# Side-chain replacements in a minibinder against an integration host factor-like protein

The target is an integration host factor-like helix-two turn-helix domain-containing protein from Microbacteriaceae, possibly just one domain of it. Its binding site combines a proline-containing N-terminal loop, alanine-rich helical surfaces and several positively charged arginines.

Target sequence: MKPPEVDRIAGSRAAVAARRARAEVKRQVASGDRTASEVLDAATAENPAEATLRVSELIASIPWLGPTRTARIMTDLGIAQSKRVGGLGVHQKERLRAFLVERQQLVDRHRAGERATVNAGGGGDHDGSDGSGRSADGDQPASGE

The binder has 68 residues in three helices.

Starting sequence: QDFFDYLMDEYIQYVAAQGDPELFNKAMALVSEYDEKLAKIPEDDYEAIEALYEEYAAKMDELIAEHQ

Here is the predicted structure of the unmutated complex.
């Protein structure tokens, strides 16, 4: 494979593939197919999509975290808004991991509660739909209460 | 900007394919450095932006050449 300098055409196949791969990673986090912590740990030389993904995009893929909350979280964690997952320093990575673990526990607990409500005879269209969280999706696995 | 992302993606795809974690880590450090430099340049300062990504490309080419 030649160095990229030879192929400096805007919209190159490598760039399109990279954007598509990052979009798939975000979709997997949003759907619950992967946790954000799993993506953080996968951001190595073998996984350039995970490594080049912006931290803000990773956080914003987690349920109930929109752009405004994400920007605040980045500031609180001491992570520049432009930072990519593969560029995190050791201390930034540990702070982010701690946040992601705690957040995942909240998501898991909420999903277990909604699953139990659905199974226990409440088929209601109860809370969790806006502002405070996602709507119930009924068949998501969860570990929370 | 989008063009910096296109150039980064081309370099990172090439570097990742080399199978050298140390080279990859160095390339990601360069990306981080230039992400921060770009953030400080006004979006309408076209000359400064072009100079920046020429510098970035030169640094990446140098890094890759040292690997070989």
């Amino acid at each position: 494979m030649k160095p990229p300098e030879v192929d400096r055409i805007a919209g190159s196949r490598a760039a399109v593939a990279a954007r598509r791969a990052r979009a798939e990673v975000k979709r997997q986090v949003a759907s619950g197919d992967r946790t954000a912590s799993e993506v953080l740990d996968a951001a190595t030389a073998e996984n350039p999509a995970e490594a080049t993904l912006r931290v803000s995009e990773l956080i914003a893929s987690i349920p109930w975290l929109g752009p405004t909350r994400t920007a605040r979280i980045m500031t609180d964690l001491g992570i520049a808004q432009s930072k990519r997952v593969g560029g995190l320093g050791v201390h930034q990575k540990e702070r982010l991991r701690a946040f992601l673990v705690e957040r995942q526990q909240l998501v898991d607990r909420h999903r277990a509660g909604e699953r139990a409500t659905v199974n226990a005879g409440g088929g209601g269209d109860h809370d969790g739909s806006d502002g405070s969280g996602r709507s119930a999706d009924g068949d998501q696995p969860a570990s929370g209460e | 900007q989008d063009f910096f992302d296109y150039l980064m993606d081309e370099y990172i795809q090439y570097v990742a394919a080399q199978g050298d974690p140390e080279l990859f880590n160095k390339a990601m450090a360069l990306v981080s450095e230039y992400d921060e430099k770009l953030a400080k340049i006004p979006e309408d300062d076209y000359e400064a932006i072009e100079a920046l990504y020429e510098e970035y490309a030169a640094k990446m080419d140098e890094l890759i050449a040292e690997h070989q």

All structures here are computed, and each verdict on binding is a prediction drawn from a modeled interface rather than a measurement. Every candidate is built from, and compared with, the incumbent, meaning the best design so far.

## D5W and D9Q

Problem: What do D5W and D9Q do to affinity for the target?

Solution: They sharply reduce predicted affinity. In the starting design, binder Asp5 forms salt bridges with target Arg54 and Arg84, and binder Asp9 with target Arg22. The candidate cannot be placed reliably, plausibly because both negative charges are gone.

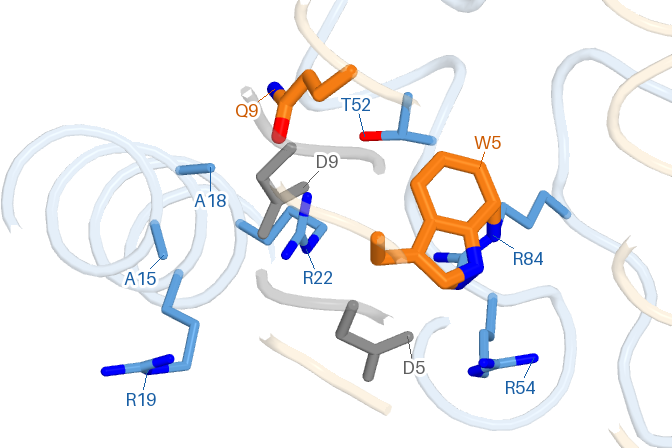
D5W and D9Q, with old side chains gray, new ones orange and target residues, including Arg22, Arg54 and Arg84, blue. Here and below, any dashes link polar atoms that lie close in one sampled model; some don't hold up in repeat predictions, and the text doesn't count them.

## S32G and Y56F

Problem: After S32G and Y56F, does binding go down?

Solution: No, predicted binding goes up, and this candidate becomes the incumbent. Binder Ser32 only grazes target Lys83 and Gly87; Gly32 has no stable contact, nor does either ring at position 56. Elsewhere, binder Glu36 gains a hydrogen bond to target Ser82, while binder Met8 leaves target Arg84. The benefit may be indirect.

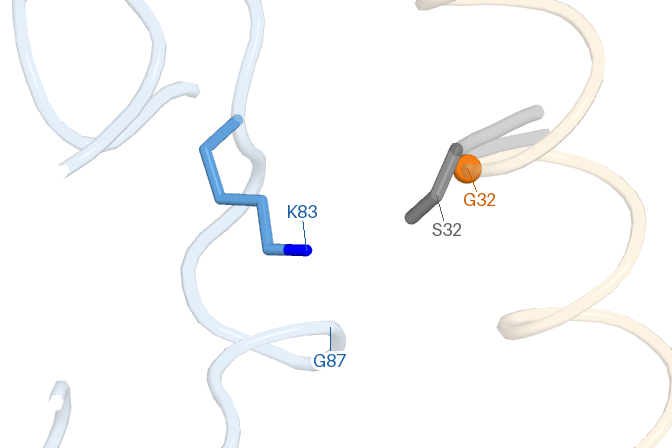
S32G with target Lys83 and Gly87.

## A58E and D61N

Problem: A58E with D61N: keep or toss?

Solution: Keep; modeled binding improves, and both replacements carry forward. Neither third-helix position holds the target steadily before or after, and binder Glu36 loses its new hydrogen bond. The contacts do not explain this gain.

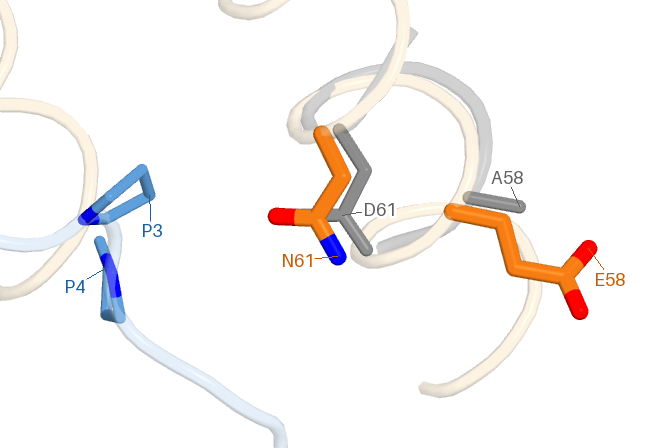
D61N and A58E with target Pro3 and Pro4.

## Y14W and F24I

Problem: How do Y14W and F24I affect affinity?

Solution: They lower computed affinity greatly. Binder Tyr14 lies along target Met1 through Pro4, and binder Phe24 covers target Thr44, Ala45, Pro48 and Ala51. No dependable pose emerges for the candidate. The larger tryptophan or the branched isoleucine may fit poorly.

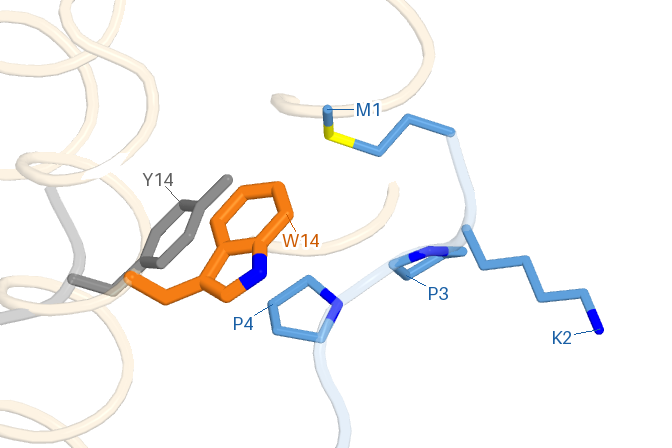
Y14W with target Met1, Lys2, Pro3 and Pro4.

## F3L and A17L

Problem: Does binding fall after F3L and A17L?

Solution: Yes, it is predicted to fall steeply. Binder Phe3 rests against target Asp7 and Arg8, contacts Leu3 lacks, while binder Leu17 newly reaches target Ala14. The binder shifts, gaining salt bridges elsewhere, but its Asp5 loses target Arg84 and its Met8 loses target Thr52. The new contacts apparently cannot compensate.

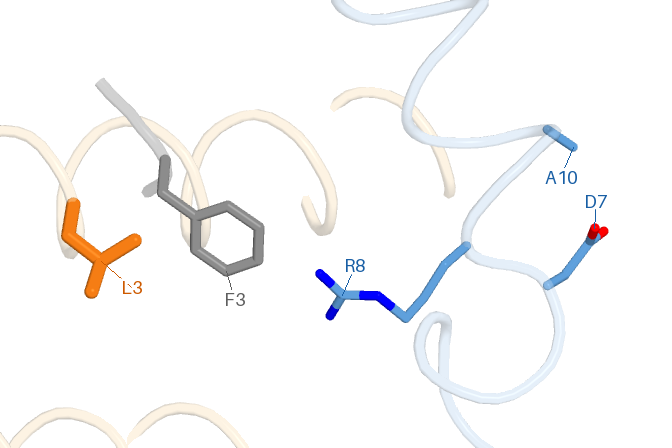
F3L with target Asp7, Arg8 and Ala10.

## M8E and F24R

Problem: M8E with F24R: keep or toss, binding-wise?

Solution: Toss; expected binding is far worse, with no trustworthy pose. Binder Met8 sits against target Thr52, and binder Phe24 on the largely nonpolar patch around target Pro48. Burying charges in their place may be costly, since charged groups must shed water.

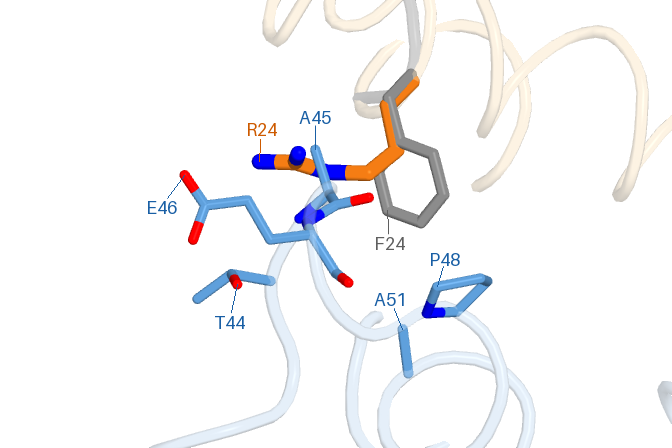
F24R, overlaid on the earlier design's pose, with target Thr44, Ala45, Pro48 and Ala51.

## Y11F and P21S

Problem: What do Y11F and P21S do to affinity?

Solution: They leave predicted affinity about level, so the incumbent stays. Binder Phe11 loses the contact Tyr11 makes with target Pro4, and binder Ser21, like Pro21, merely brushes target Ala45. Neither contact appears decisive.

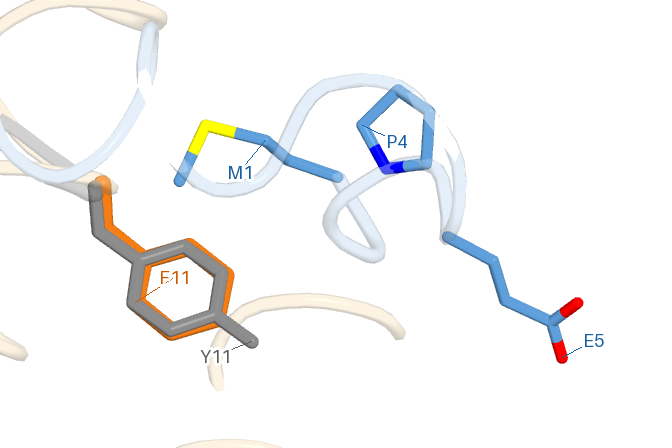
Y11F with target Met1, Pro4 and Glu5.

## A16N and F24H

Problem: With A16N and F24H, does binding weaken?

Solution: Yes, modeled binding weakens greatly, and the binder's placement becomes uncertain. In the incumbent, Ala16 and Phe24 both touch target Pro48. The replacements bring polar groups to a proline ring that offers them no hydrogen bonds, a likely mismatch.

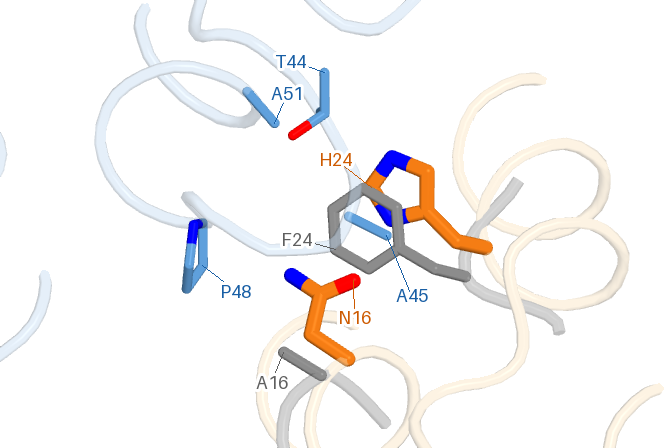
F24H and A16N with target Thr44, Ala45, Pro48 and Ala51.

## M8R and E50D

Problem: Keep or toss M8R with E50D?

Solution: Toss; computed binding worsens sharply. Where binder Met8 meets target Thr52, Arg8 puts positive charge near target Arg54 and Arg84. The shorter binder Asp50 loses Glu50's salt bridge to target Arg8, and binder Asp35 loses target Arg54. Repulsion and broken bridges probably both contribute.

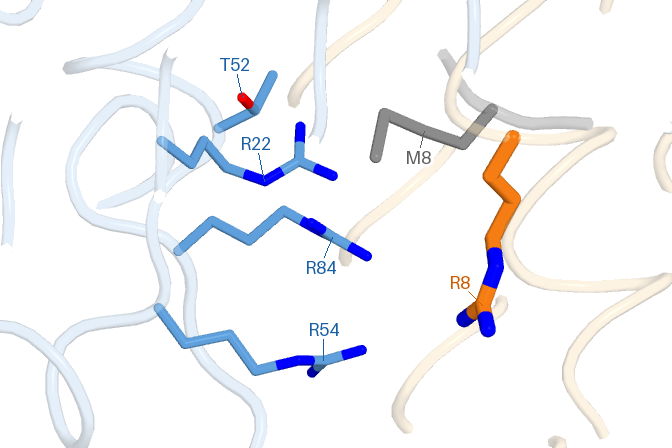
M8R with target Arg22, Thr52, Arg54 and Arg84.

## E10I and F24M

Problem: What happens to affinity with E10I and F24M?

Solution: Predicted affinity rises, making this the new incumbent. Binder Ile10 gives up Glu10's hydrogen bond to target Ser12, keeps target Pro4 and adds target Gly11. Binder Met24 retains target Ala45 and Pro48 from Phe24's wider footprint. Binder Met8 also regains target Arg84, while binder Met28 leaves target Arg84 and Gly86. Nonpolar side chains plausibly suit these proline, glycine and alanine surfaces, though neither replacement can be credited alone.

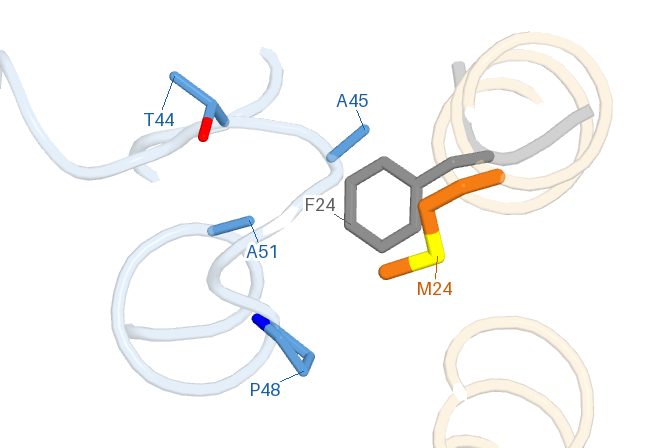
F24M with target Thr44, Ala45, Pro48 and Ala51.

## Y11S and D35N

Problem: After Y11S and D35N, does binding go down?

Solution: Yes, predicted binding drops steeply, leaving no reliable pose. Binder Asp35 bridges target Arg54 and Arg84, which neutral asparagine cannot do by charge. Serine also lacks the ring with which binder Tyr11 meets target Pro4, so either loss may matter.

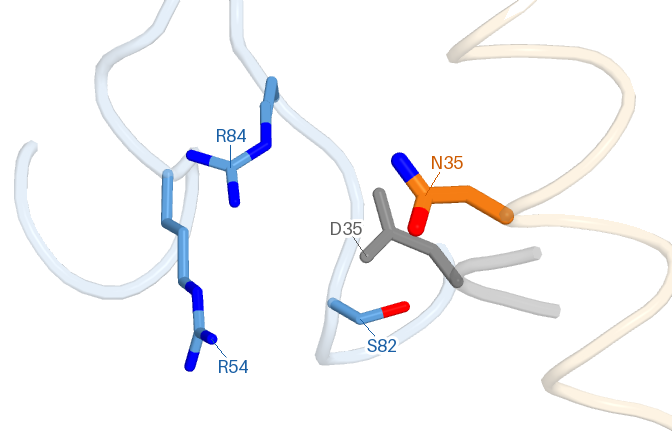
D35N with target Arg54, Ser82 and Arg84.

## D9F and Y14M

Problem: D9F with Y14M: keep or toss?

Solution: Toss; modeled binding is far weaker. Binder Phe9 lies against target Ala18, Pro48 and Thr52 but forfeits Asp9's salt bridge to target Arg22. Binder Met14 loses Tyr14's hold on target Pro4. The pose moves, and binder Asp5 parts from target Arg54. Added nonpolar contact seems insufficient to offset these losses.

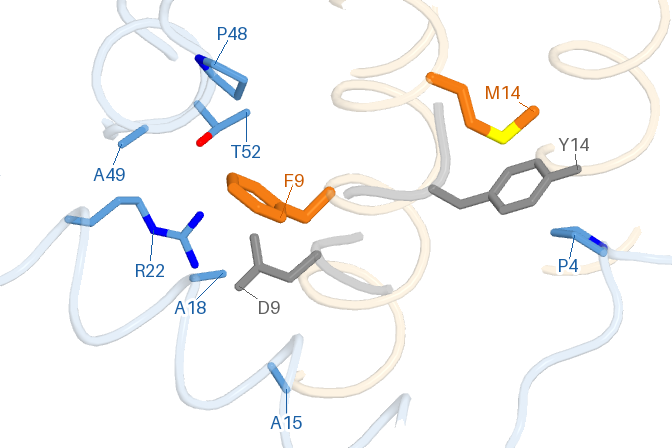
D9F and Y14M with target Pro4, Ala18, Arg22, Pro48 and Thr52.

## P21I and N61Q

Problem: What do P21I and N61Q do to affinity?

Solution: Computed affinity hardly changes, and the incumbent stays. Binder Ile21 settles against target Ala45 and Glu46, where Pro21 only skims Ala45. Binder position 61 remains at the fringe of the target's N-terminal loop. Meanwhile, binder Ala16 and Met24 lose target Pro48, perhaps canceling any gain.

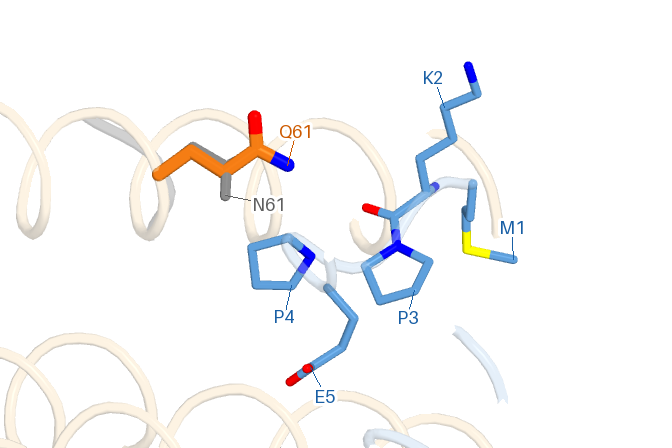
N61Q with target Met1 through Glu5.

## M8K and D9E

Problem: Does binding decline after M8K and D9E?

Solution: Yes, a large decline is predicted. Binder Glu9 preserves Asp9's contacts, including the bridge to target Arg22. Binder Lys8, however, trades Met8's packing against target Thr52 and Arg84 for a positive charge beside that arginine. The binder shifts and its Asp5 loses both salt bridges, making lysine the likelier cause.

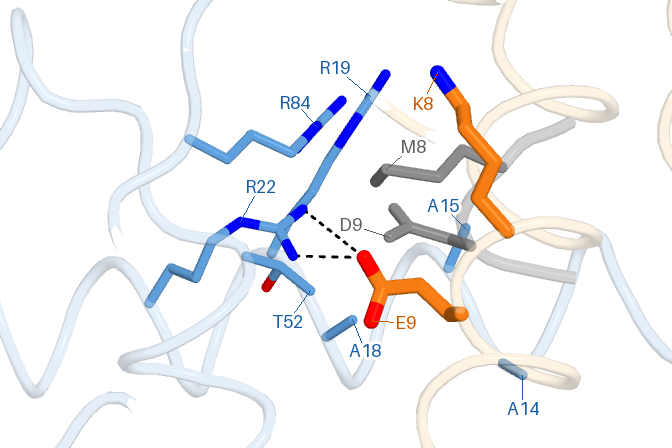
D9E and M8K with target Ala15, Ala18, Arg22, Thr52 and Arg84.

## D5E and M8K

Problem: D5E with M8K: keep or toss, binding-wise?

Solution: Toss; expected binding worsens. Binder Glu5 maintains Asp5's bridges to target Arg54 and Arg84, but binder Lys8 replaces methionine packing with like charge near both. The surviving bridges may explain why this loss is smaller than the previous candidate's.

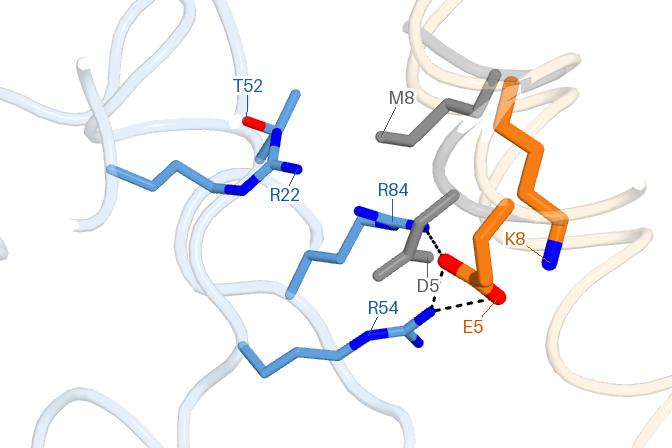
D5E and M8K with target Arg22, Thr52, Arg54 and Arg84.

## Y14F and M28Q

Problem: How do Y14F and M28Q affect affinity?

Solution: They greatly reduce modeled affinity. Binder Phe14 only grazes target Pro4, on which Tyr14 rests. Binder Gln28 makes glancing contacts where Met28 fits against target Ala51 and Thr52, and binder Ala16 loses target Pro48. Looser packing at both patches is a plausible reason.

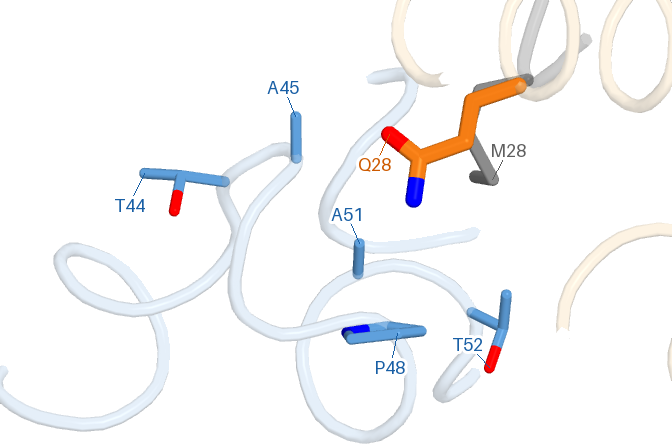
M28Q with target Thr44, Ala45, Pro48, Ala51 and Thr52.

## A16M and N25Y

Problem: After A16M and N25Y, does binding go down?

Solution: Yes, computed binding falls sharply. Binder Met16 touches target Pro48 as Ala16 does, while binder Tyr25 loses Asn25's faint contact with target Ala45. Binder Tyr6 leaves target Ser12, and binder Glu36 gains a salt bridge to target Lys83. These modest changes leave the large drop unexplained.

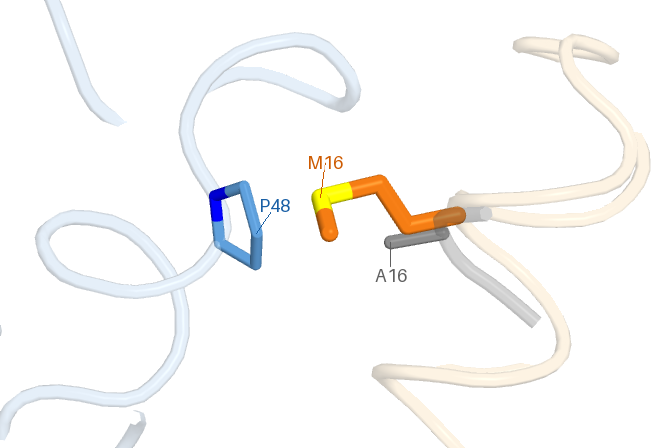
A16M with target Pro48.

## Q13M and E36D

Problem: Keep or toss Q13M with E36D?

Solution: Either; predicted binding is about the same, so the incumbent stays. Binder Met13 covers target Ala14 and Ala18 just as Gln13 does, suggesting that the amide is dispensable. Both acids at binder position 36 scarcely reach target Ser82.

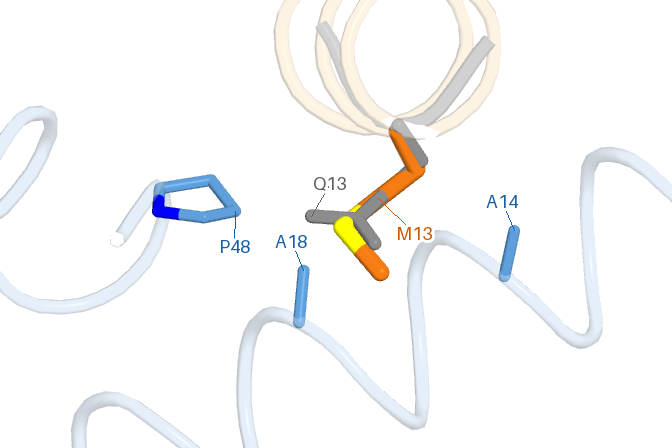
Q13M with target Ala14, Ala18 and Pro48.

## F4S and I10E

Problem: What do F4S and I10E do to affinity?

Solution: They reduce predicted affinity greatly. Binder Ser4 loses Phe4's light touch on target Arg84, and binder Glu10 only skims target Pro4 and Gly11, where Ile10 fits closely. Binder Met8 also loses target Arg84. This fits a nonpolar preference at position 10, although removing the Phe4 ring may matter too.

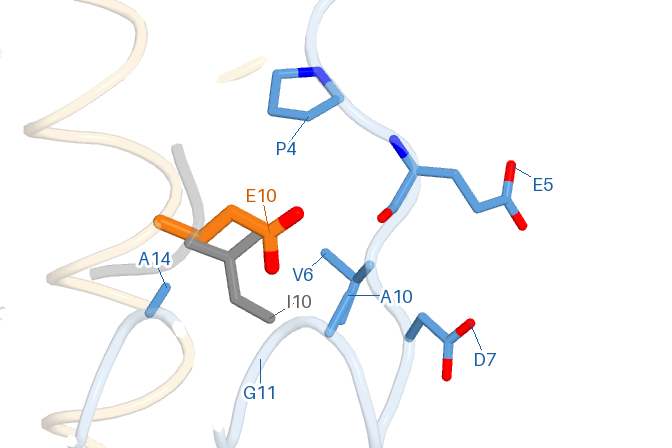
I10E with target Pro4, Glu5, Asp7 and Gly11.

## The resulting design

The best design is the candidate that introduces E10I and F24M, also carrying S32G, Y56F, A58E and D61N. Its modeled interface is confident, and its predicted binding is far better than the starting design's.

Final sequence: QDFFDYLMDIYIQYVAAQGDPELMNKAMALVGEYDEKLAKIPEDDYEAIEALYEEFAEKMNELIAEHQ

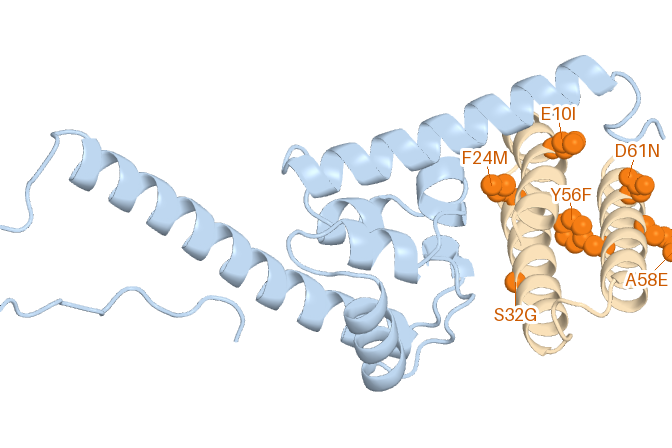
The whole final complex, with the target pale blue, the binder pale orange and side chains differing from the start as orange spheres.

## What this target wants from a binder

The predictions favor acids facing the target's arginines: binder Asp5 and Asp35 at target Arg54 and Arg84, and binder Asp9 at target Arg22. Beside them, they favor uncharged binder Met8 against target Thr52 and Arg84.

Around this charged center, they favor nonpolar packing. Binder Ile10 and Tyr14 meet target Pro4, while the binder's small Ala16 and flexible Met24 and Met28 cover target Ala45, Pro48, Ala51 and Thr52.

They disfavor removing those acids, placing charge at binder position 8, putting polar groups at 16, 24 or 28, enlarging Ala16 and replacing Tyr14. Because every candidate pairs two replacements, each single-position preference remains an inference.